# Antibody Fv variants against fungal ribosomal protein uS19m

The target is the fungal small ribosomal subunit protein uS19m.

Target sequence: MTRSVWKGPFFVNFPNLKQAIERGIPIKTKVRACTILPSHVGAKFLIHNGKNYLPLAVTAEMVGHKLGEFAPTRVRFSYRQTKNK

Starting Fv, numbered sequentially along each chain: VH: EVQLVQSGAEVKKPGSSVKVSCKASGGSSRRYYISWVRQAPGQGLEWMGGIFSSIDLANYAQKFQGRVTITADESTSTAYMELSSLRSEDTAVYYCARIDLTTLIFQDSWGQGTLVTVSS VL: NFMLTQPHSVSESPGKTVTISCTRSSGKIDRGFVYWYQQRPGSAPTTVIYRGDKLASGVPDRFSGSIDSSSNSASLTISGLKTEDEADYYCQSSDFSVKQRVFGGGTKLTVL

The two are predicted to dock like this:
């Protein structure tokens, strides 16, 4: 008997995902390692980055990537923002 | 409100390359998708590719794979589309469009377009 | 890959209703979100409908979008037509599995 050891994509079952997409209800999560699936396209997430929940509207181009990739733990700074102070 | 300003019109010879810029002003979001769309004279819209600025992830239309490179520079709020090995068929107006990924309401902005003329 | 087919032109009188179709050639229309764009001569496109049936900000509510799974198509409907609605209209959709965006060929709307 040969046992194949492999790691597939990690995903989480989000309750009421279809309704949340249809109604535009944001889904709050800390599960940054979740792989984005085709069923997630059109969903709005609030993804925890260790400090805050960052909003993300999922598009088709994100499929196969992880949620956390689009909610970084560091905020990139824009010099335009400091100019308005 | 985000406004997109593209670089000026260009005249190019066949076989050369063109790089069109798309600079954003206004808005505070640093997570967005820039899409590039072209329109040949008298023709319809054609998607070329796009980029997720925060993670430098680009996607390309199959037709342009190998000839198009899309990049973004977050420090200057500018995206670039470079098309190489130009042909007369590449004469078109090139548009950038920006989709904010952080708002819960769909919002996009379009640049004014950049005419690229390829002629000998 | 797939194509989106639109009529080349449609025309209708002011005050009337017009529907512009967008038919997907292969695969199901609901395997991607459909967007509708308006383009007036000499101008960049603007979004009028997103995700099949959602009205973009600032667009009059006489514009509406729909998806018909049985005909594998999307539709843009404009009621109470005005002369200012005269423009080219494009549908666009994506394929979730191949990360490609496809535009329809465009429809010239004439308001007579």
């Amino acid at each position: 008997m040969t046992r194949s050891v492999w790691k597939g994509p990690f995903f989480v079952n989000f309750p009421n995902l279809k309704q949340a997409i249809e109604r535009g209800i944001p889904i709050k999560t800390k599960v940054r390692a979740c792989t984005i699936l085709p069923s997630h396209v059109g969903a709005k997430f609030l993804i925890h980055n260790g400090k805050n929940y960052l909003p993300l509207a999922v598009t088709a181009e994100m499929v196969g990537h992880k949620l956390g990739e689009f909610a970084p733990t560091r905020v990139r700074f824009s010099y335009r923002q400091t100019k308005n102070k | 409100e985000v406004q997109l300003v593209q670089s000026g019109a260009e005249v190019k010879k066949p076989g050369s390359s063109v790089k069109v810029s798309c600079k954003a002003s206004g808005g505070s979001s640093r997570r967005y998708y820039i899409s590039w769309v072209r329109q040949a004279p008298g023709q319809g819209l054609e998607w070329m590719g796009g980029i997720f600025s925060s993670i430098d992830l680009a996607n390309y239309a199959q037709k342009f794979q190998g000839r198009v490179t899309i990049t973004a520079d977050e420090s200057t709020s500018t995206a670039y589309m470079e098309l190489s090995s130009l042909r007369s068929e590449d004469t078109a107006v090139y548009y950038c469009a920006r989709i904010d990924l952080t708002t819960l309401i769909f919002q996009d902005s379009w640049g004014q377009g950049t005419l690229v003329t390829v002629s000998s | 890959n797939f194509m989106l087919t639109q009529p080349h032109s449609v025309s209708e009188s002011p005050g009337k209703t017009v529907t512009i179709s967008c038919t997907r050639s292969s695969g199901k229309i609901d395997r991607g979100f459909v967007y509708w764009y308006q383009q007036r001569p000499g101008s960049a496109p603007t979004t009028v409908i997103y995700r099949g049936d959602k009205l973009a900000s600032g667009v009059p509510d006489r514009f509406s979008g729909s998806i018909d799974s049985s005909s594998n198509s999307a539709s843009l409907t404009i009621s109470g037509l005005k002369t200012e609605d005269e423009a080219d209209y494009y549908c666009q959709s994506s394929d979730f599995s191949v990360k490609q965006r496809v535009f329809g060929g465009g429809t010239k709307l004439t308001v007579l």

Every structure and binding outcome here comes from prediction, and none from measurement.

Round 1. Heavy-chain R31->W and light-chain K99->V together give a poorer predicted binder than the starting design, which remains the incumbent. Heavy-chain R31, in CDR-H1, hydrogen-bonds to the backbone of target P55 and F70. Light-chain K99, in CDR-L3, lies against target E61 and hydrogen-bonds to the backbone of target V63. The variant cannot be placed reliably, so its contacts are unknown. Losing long, flexible hydrogen-bond donors is a plausible cost, but neither change can be singled out.

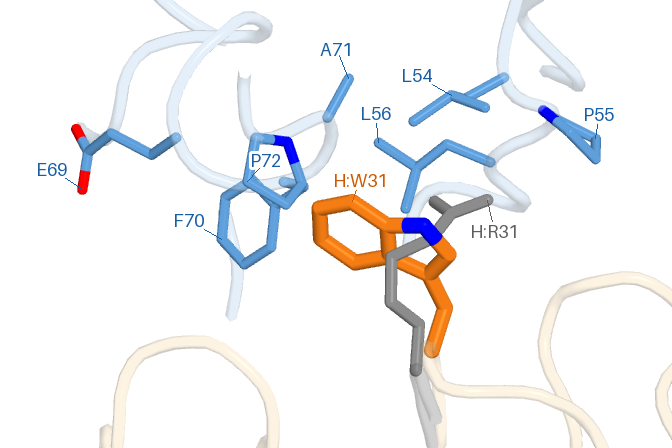
Heavy-chain R31->W laid onto the earlier pose near target P55, F70 and P72, with the old side chain gray, the new one orange and target residues blue. In every panel, a dashed line is a polar contact in that particular model; the text counts only contacts that most of the models share.

Round 2. With heavy-chain S54->V and light-chain F96->L, predicted binding is stronger, and both changes are carried forward. In CDR-H2, the serine only grazes target R76, whereas the valine rests against target P72. In CDR-L3, the leucine keeps the phenylalanine's contacts with target P38 and A60 but gives up V41. Elsewhere, heavy-chain R31 gains contact with target L54, and light-chain F33 with target A60. A better fit between nonpolar surfaces may explain the gain, though the share of each change is unknown.

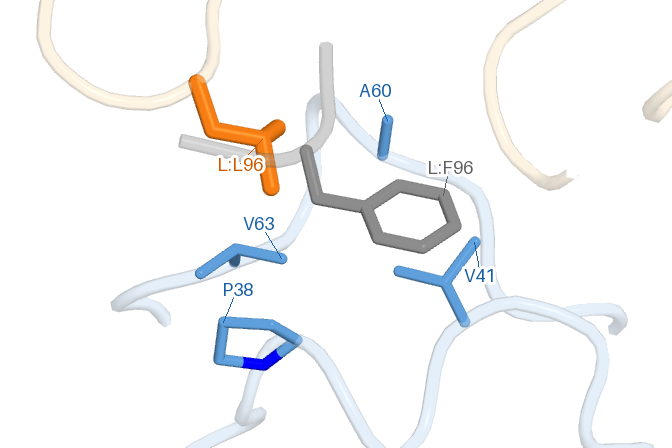
Light-chain F96->L beside target P38, V41, A60 and V63.

Round 3. Heavy-chain F52->A is predicted to be deleterious. In the incumbent, this CDR-H2 ring sits against target E61, M62 and F70, all in helices. No dependable pose emerges for the variant. A methyl group could hardly fill the space of the ring, so the likely cost is lost packing in the middle of the site.

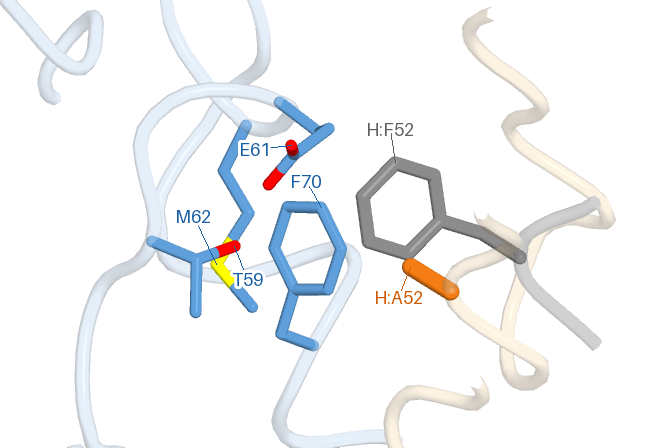
Heavy-chain F52->A with target T59, E61, M62 and F70.

Round 4. Light-chain S94->Y makes a far better predicted binder, which becomes the incumbent. The small CDR-L3 serine scarcely reaches target E61, while the tyrosine lies against both A60 and E61 on the target helix. Light-chain L96 loses its own contact with target A60. The aromatic ring appears to fill space that serine leaves open, covering the helix well enough to outweigh that loss.

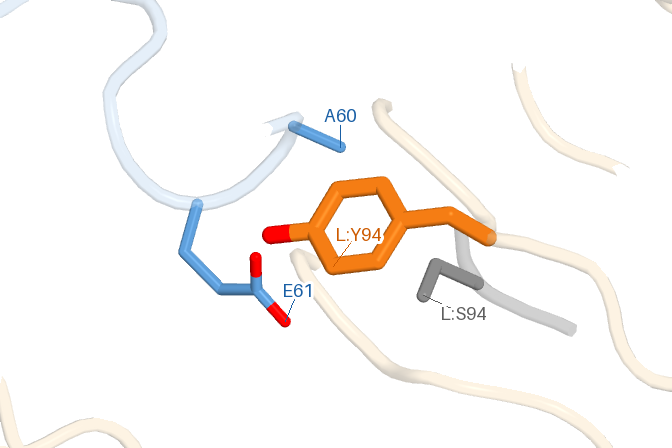
Light-chain S94->Y next to target A60 and E61.

Round 5. Heavy-chain L101->I is predicted to be neutral, so the incumbent keeps leucine. This CDR-H3 residue forms a backbone-to-backbone hydrogen bond with A57 in a target strand and rests its side chain on target M62. Isoleucine preserves both interactions and also touches target L56, with no evident benefit. The two aliphatic side chains are the same size and seem to serve equally well.

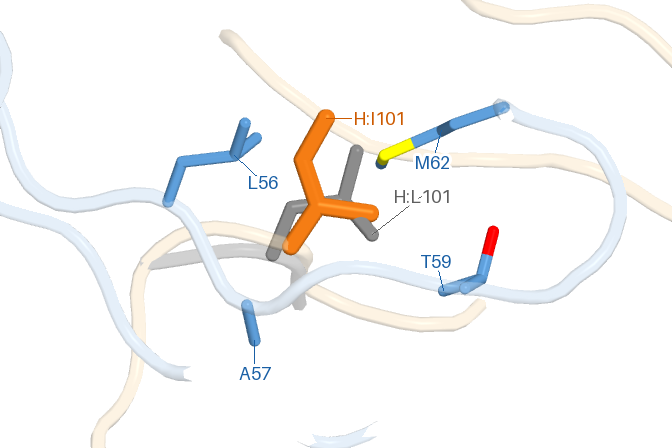
Heavy-chain L101->I among target L56, A57, T59 and M62.

Round 6. Heavy-chain T103->Q leaves predicted binding about the same and is not kept. The CDR-H3 threonine has only a glancing contact with target A57, and the longer glutamine merely brushes target K44 and A57. Neither polar side chain finds a firm partner, which may be why the exchange matters so little.

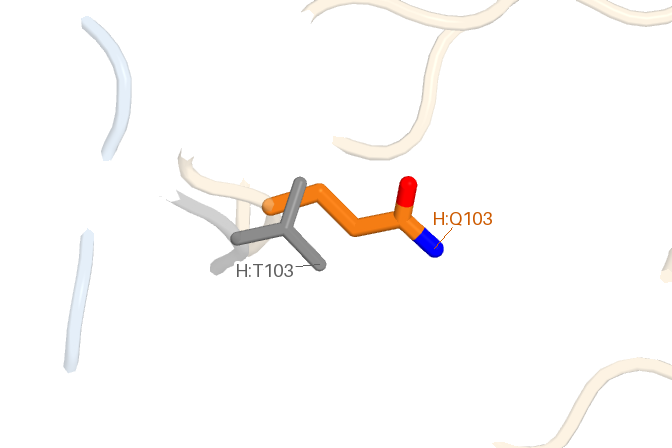
Heavy-chain T103->Q, with no target residue near enough to draw.

Round 7. Light-chain D53->N is neither favored nor disfavored by the calculation, and the incumbent stands. This CDR-L2 position makes no lasting contact with the target as either the acid or the amide. Its neighbor, light-chain K54, gains a hydrogen bond to the backbone of target E22, but that bond and the removal of a negative charge bring no net advantage.

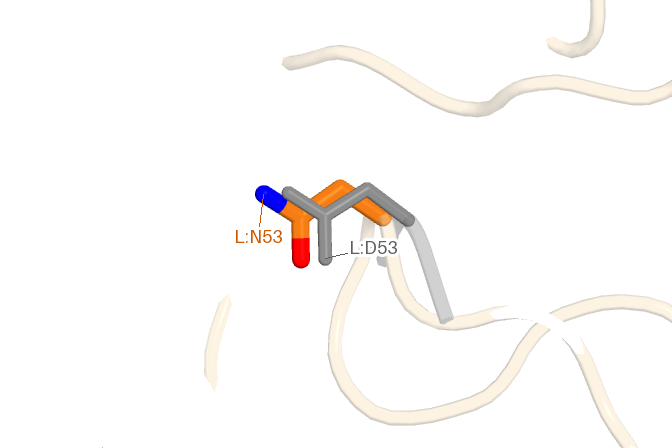
Light-chain D53->N, with no target residue within drawing distance.

Round 8. After heavy-chain R30->S, predicted binding is essentially unchanged, and arginine stays. The CDR-H1 arginine only skims target F77, and the serine has no consistent target contact. Position 30 seems to lie at the rim of the interface, where even a large, charged side chain can go at little cost.

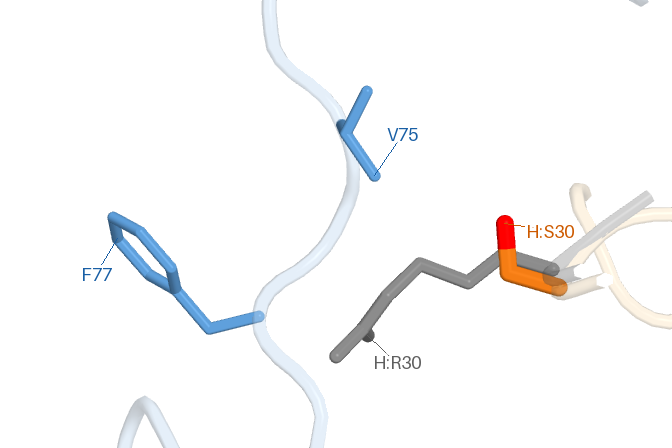
Heavy-chain R30->S near target V75 and F77.

Round 9. Light-chain Y94->R is disfavored by the calculation, so tyrosine is retained. Its packing against target A60 and E61 gives way to hydrogen bonds from arginine to the backbone of target A60 and V63, and the Fv adopts a different pose. A positive charge might look attractive beside target E61, yet the new arginine forms no salt bridge with it. Together with round 4, this suggests that the position benefits from a broad ring more than from polar contacts.

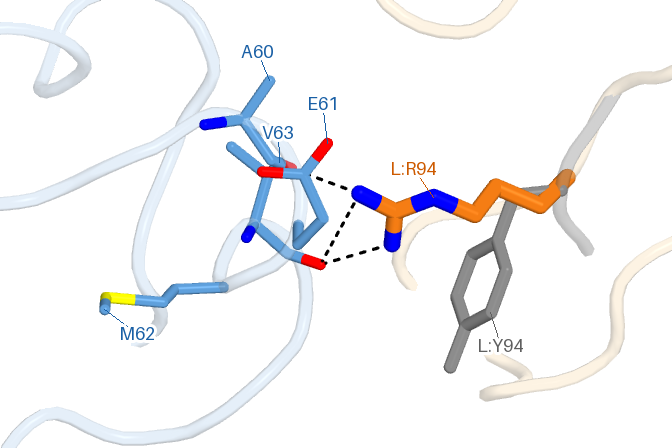
Light-chain Y94->R with target A60, E61, M62 and V63, the old binder laid onto the new pose.

Round 10. Heavy-chain L104->E yields a comparable predicted binder and is not adopted. This CDR-H3 residue hydrogen-bonds to target K44 through its own backbone, and glutamate does the same. Heavy-chain R31 also picks up packing against target P55. The new carboxylate does not pair with the target lysine, so the preserved main-chain bond probably counts for more than the side chain does.

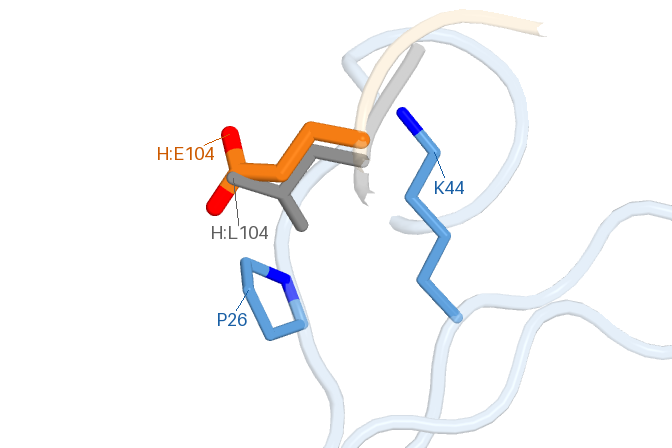
Heavy-chain L104->E beside target P26 and K44.

Round 11. Light-chain R101->V weakens predicted binding, and the incumbent is unchanged. The CDR-L3 arginine forms a salt bridge with target E61, which the short, uncharged valine hardly reaches. Heavy-chain Y33 and F52 and light-chain Y94 all crowd around that glutamate. A carboxylate partly shielded from water usually needs a polar partner, which would explain the cost of removing the arginine.

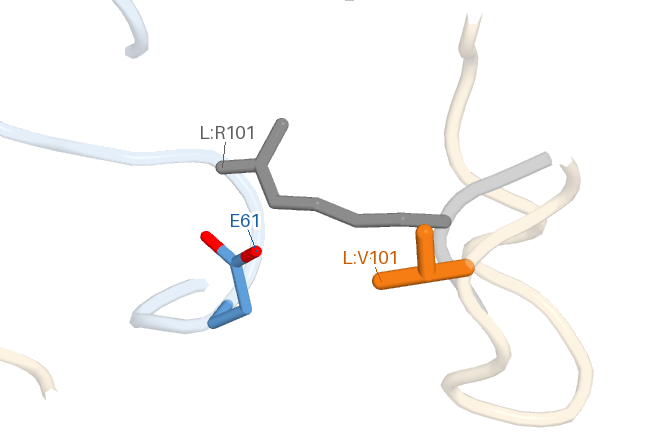
Light-chain R101->V and target E61.

Round 12. Heavy-chain R31->W combined with heavy-chain Y33->W is predicted to be deleterious, and neither is kept. At position 31, tryptophan lies against target P72, replacing arginine's contact with target L54 and its hydrogen bonds to the backbone of P55 and F70. At position 33, also in CDR-H1, tryptophan touches target E61 as tyrosine does. The pose shifts. Lost hydrogen bonds or added bulk could be responsible, and as in round 1, the effect of R31->W is not isolated.

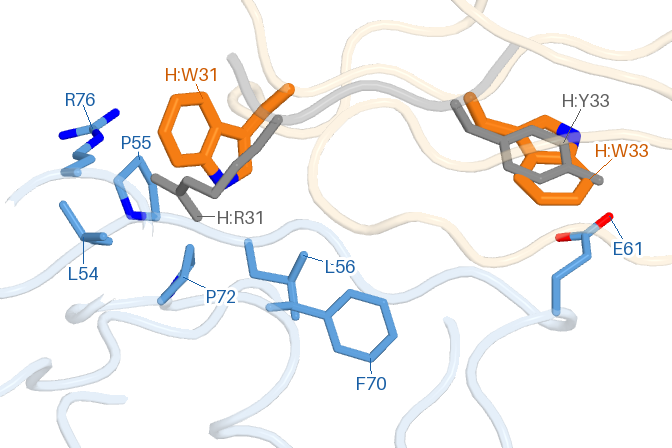
Heavy-chain R31->W and Y33->W with target residues including L54, P55, E61, F70 and P72.

Round 13. With heavy-chain L101->K and heavy-chain L104->I, predicted binding is far weaker, so both leucines stay. The lysine keeps the backbone bond to target A57 and the contact with M62, while the isoleucine keeps the backbone bond to target K44 and also leans on that residue. The pose shifts, with heavy-chain I55 losing target E69 and heavy-chain R31 gaining packing on target P55. These contacts hardly explain so large a drop. Burying a charge against the methionine is a possible cause, though the lysine is not tested alone.

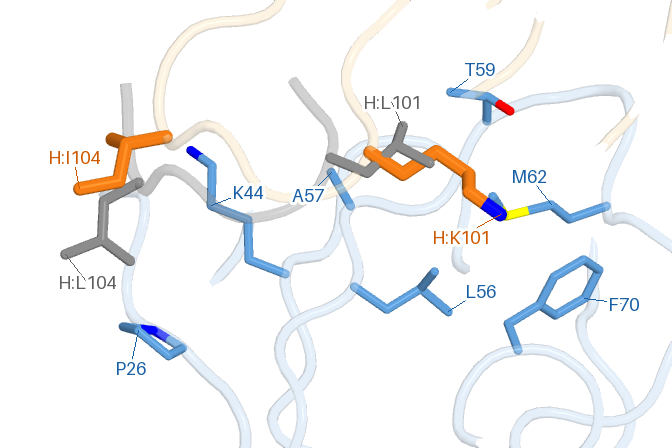
Heavy-chain L101->K and L104->I with target residues including K44, L56, A57 and M62.

Round 14. Heavy-chain L101->A produces a much poorer predicted binder and is set aside. The backbone bond to target A57 survives, but alanine no longer reaches target M62. Heavy-chain R31 loses contact with target L54, and a hydrogen bond gained between light-chain R51 and the backbone of target G42 does not compensate. Since isoleucine is tolerated and the lysine-containing variant fares badly, the position appears to need both bulk and nonpolar character.

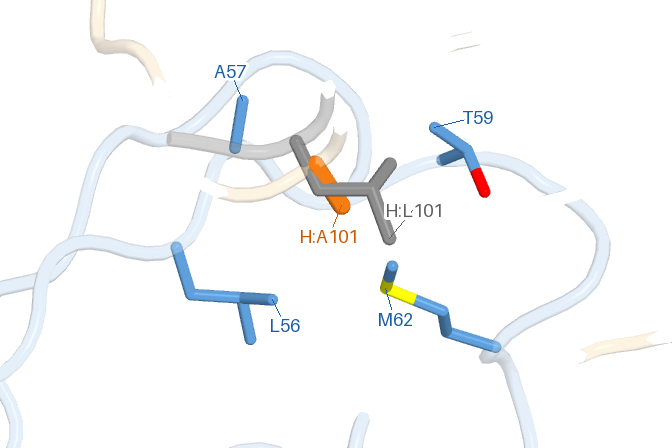
Heavy-chain L101->A among target L56, A57, T59 and M62.

Round 15. Heavy-chain L104->P is predicted to be neutral, leaving the incumbent in place. The backbone hydrogen bond to target K44 persists. Proline has no amide hydrogen to donate, so the bond presumably uses its carbonyl oxygen, and the loop seems able to accommodate the rigid ring.

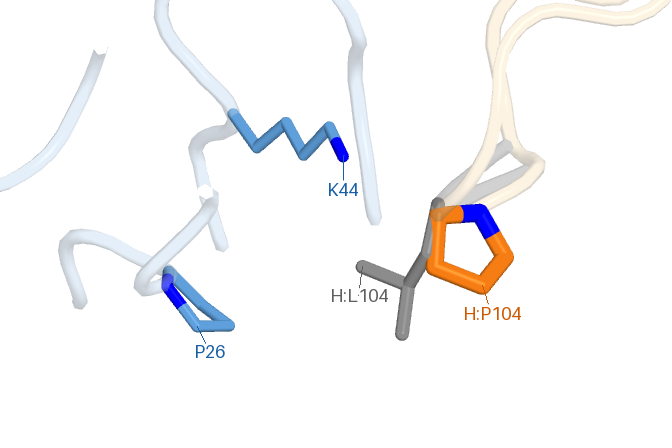
Heavy-chain L104->P near target P26 and K44.

Round 16. Heavy-chain L57->K is favored by the calculation and joins the incumbent. The CDR-H2 leucine rests on target H65, whereas the lysine has no stable target contact. Heavy-chain I55 takes over the contact with target H65, and heavy-chain V54 loses its contact with target P72. The contacts do not clearly explain the gain. One possibility is that lysine is more comfortable facing water and lets the rest of the loop settle against the target.

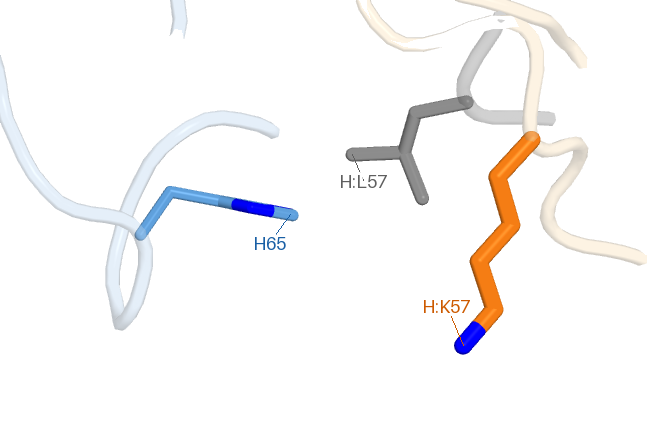
Heavy-chain L57->K and target H65.

Round 17. Heavy-chain L104->K makes little difference to predicted binding and is not carried forward. In the current incumbent, leucine both lies against target K44 and bonds to it through the backbone. Lysine keeps only the hydrogen bond, while heavy-chain T102 gains contact with target P55. With glutamate, proline and lysine all tolerated, the main chain again looks like the important part of this residue.

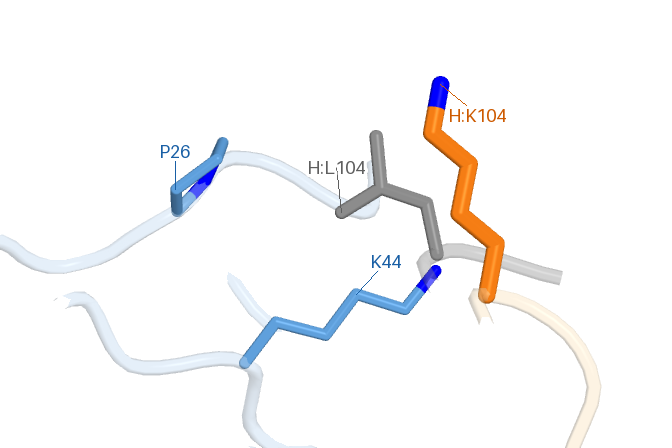
Heavy-chain L104->K alongside target P26 and K44.

The best design is the incumbent from round 16, which carries heavy-chain S54->V and L57->K and light-chain S94->Y and F96->L. It is a far better predicted binder than the starting Fv, and its interface is modelled with confidence.

Final Fv: VH: EVQLVQSGAEVKKPGSSVKVSCKASGGSSRRYYISWVRQAPGQGLEWMGGIFSVIDKANYAQKFQGRVTITADESTSTAYMELSSLRSEDTAVYYCARIDLTTLIFQDSWGQGTLVTVSS VL: NFMLTQPHSVSESPGKTVTISCTRSSGKIDRGFVYWYQQRPGSAPTTVIYRGDKLASGVPDRFSGSIDSSSNSASLTISGLKTEDEADYYCQSYDLSVKQRVFGGGTKLTVL

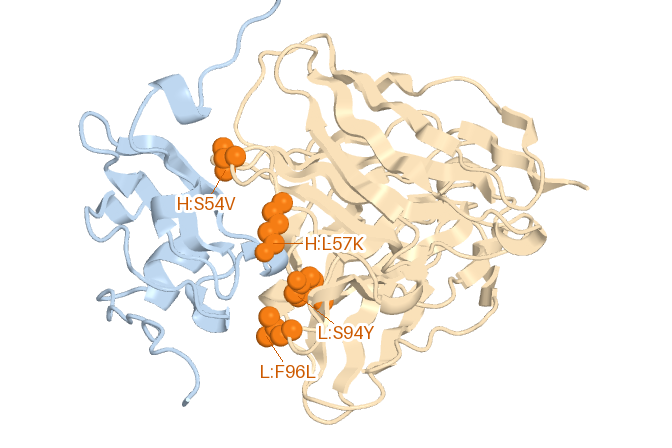
The whole final complex, with the target pale blue, the binder pale orange and the side chains that differ from the start shown as orange spheres.

The predictions favor a binder that surrounds the target helix at A60, E61 and M62. This calls for aromatic rings at heavy-chain 52 and light-chain 94, with heavy-chain Y33 alongside, and an arginine at light-chain 101 to pair with target E61. Heavy-chain 101 does best with a bulky aliphatic residue, leucine or isoleucine, that covers target M62 while its backbone bonds to A57.

Around that core, the favored design uses heavy-chain R31 to hydrogen-bond to the backbone of target P55 and F70, and heavy-chain V54 and I55 to cover target F70. Light-chain F33 and L96 supply nonpolar surface for the target patch of P38, V41, A60 and V63, although none of these residues is tested on its own. Lysine is preferred to leucine at heavy-chain 57, while heavy-chain 30, 103 and 104 and light-chain 53 are indifferent to the single changes tried.

The calculations argue against shrinking heavy-chain F52 or L101 to alanine, replacing light-chain Y94 with serine or arginine, and breaking the salt bridge to target E61. On the less direct evidence of paired changes, they also discourage tryptophan at heavy-chain 31 and a charged side chain at heavy-chain 101.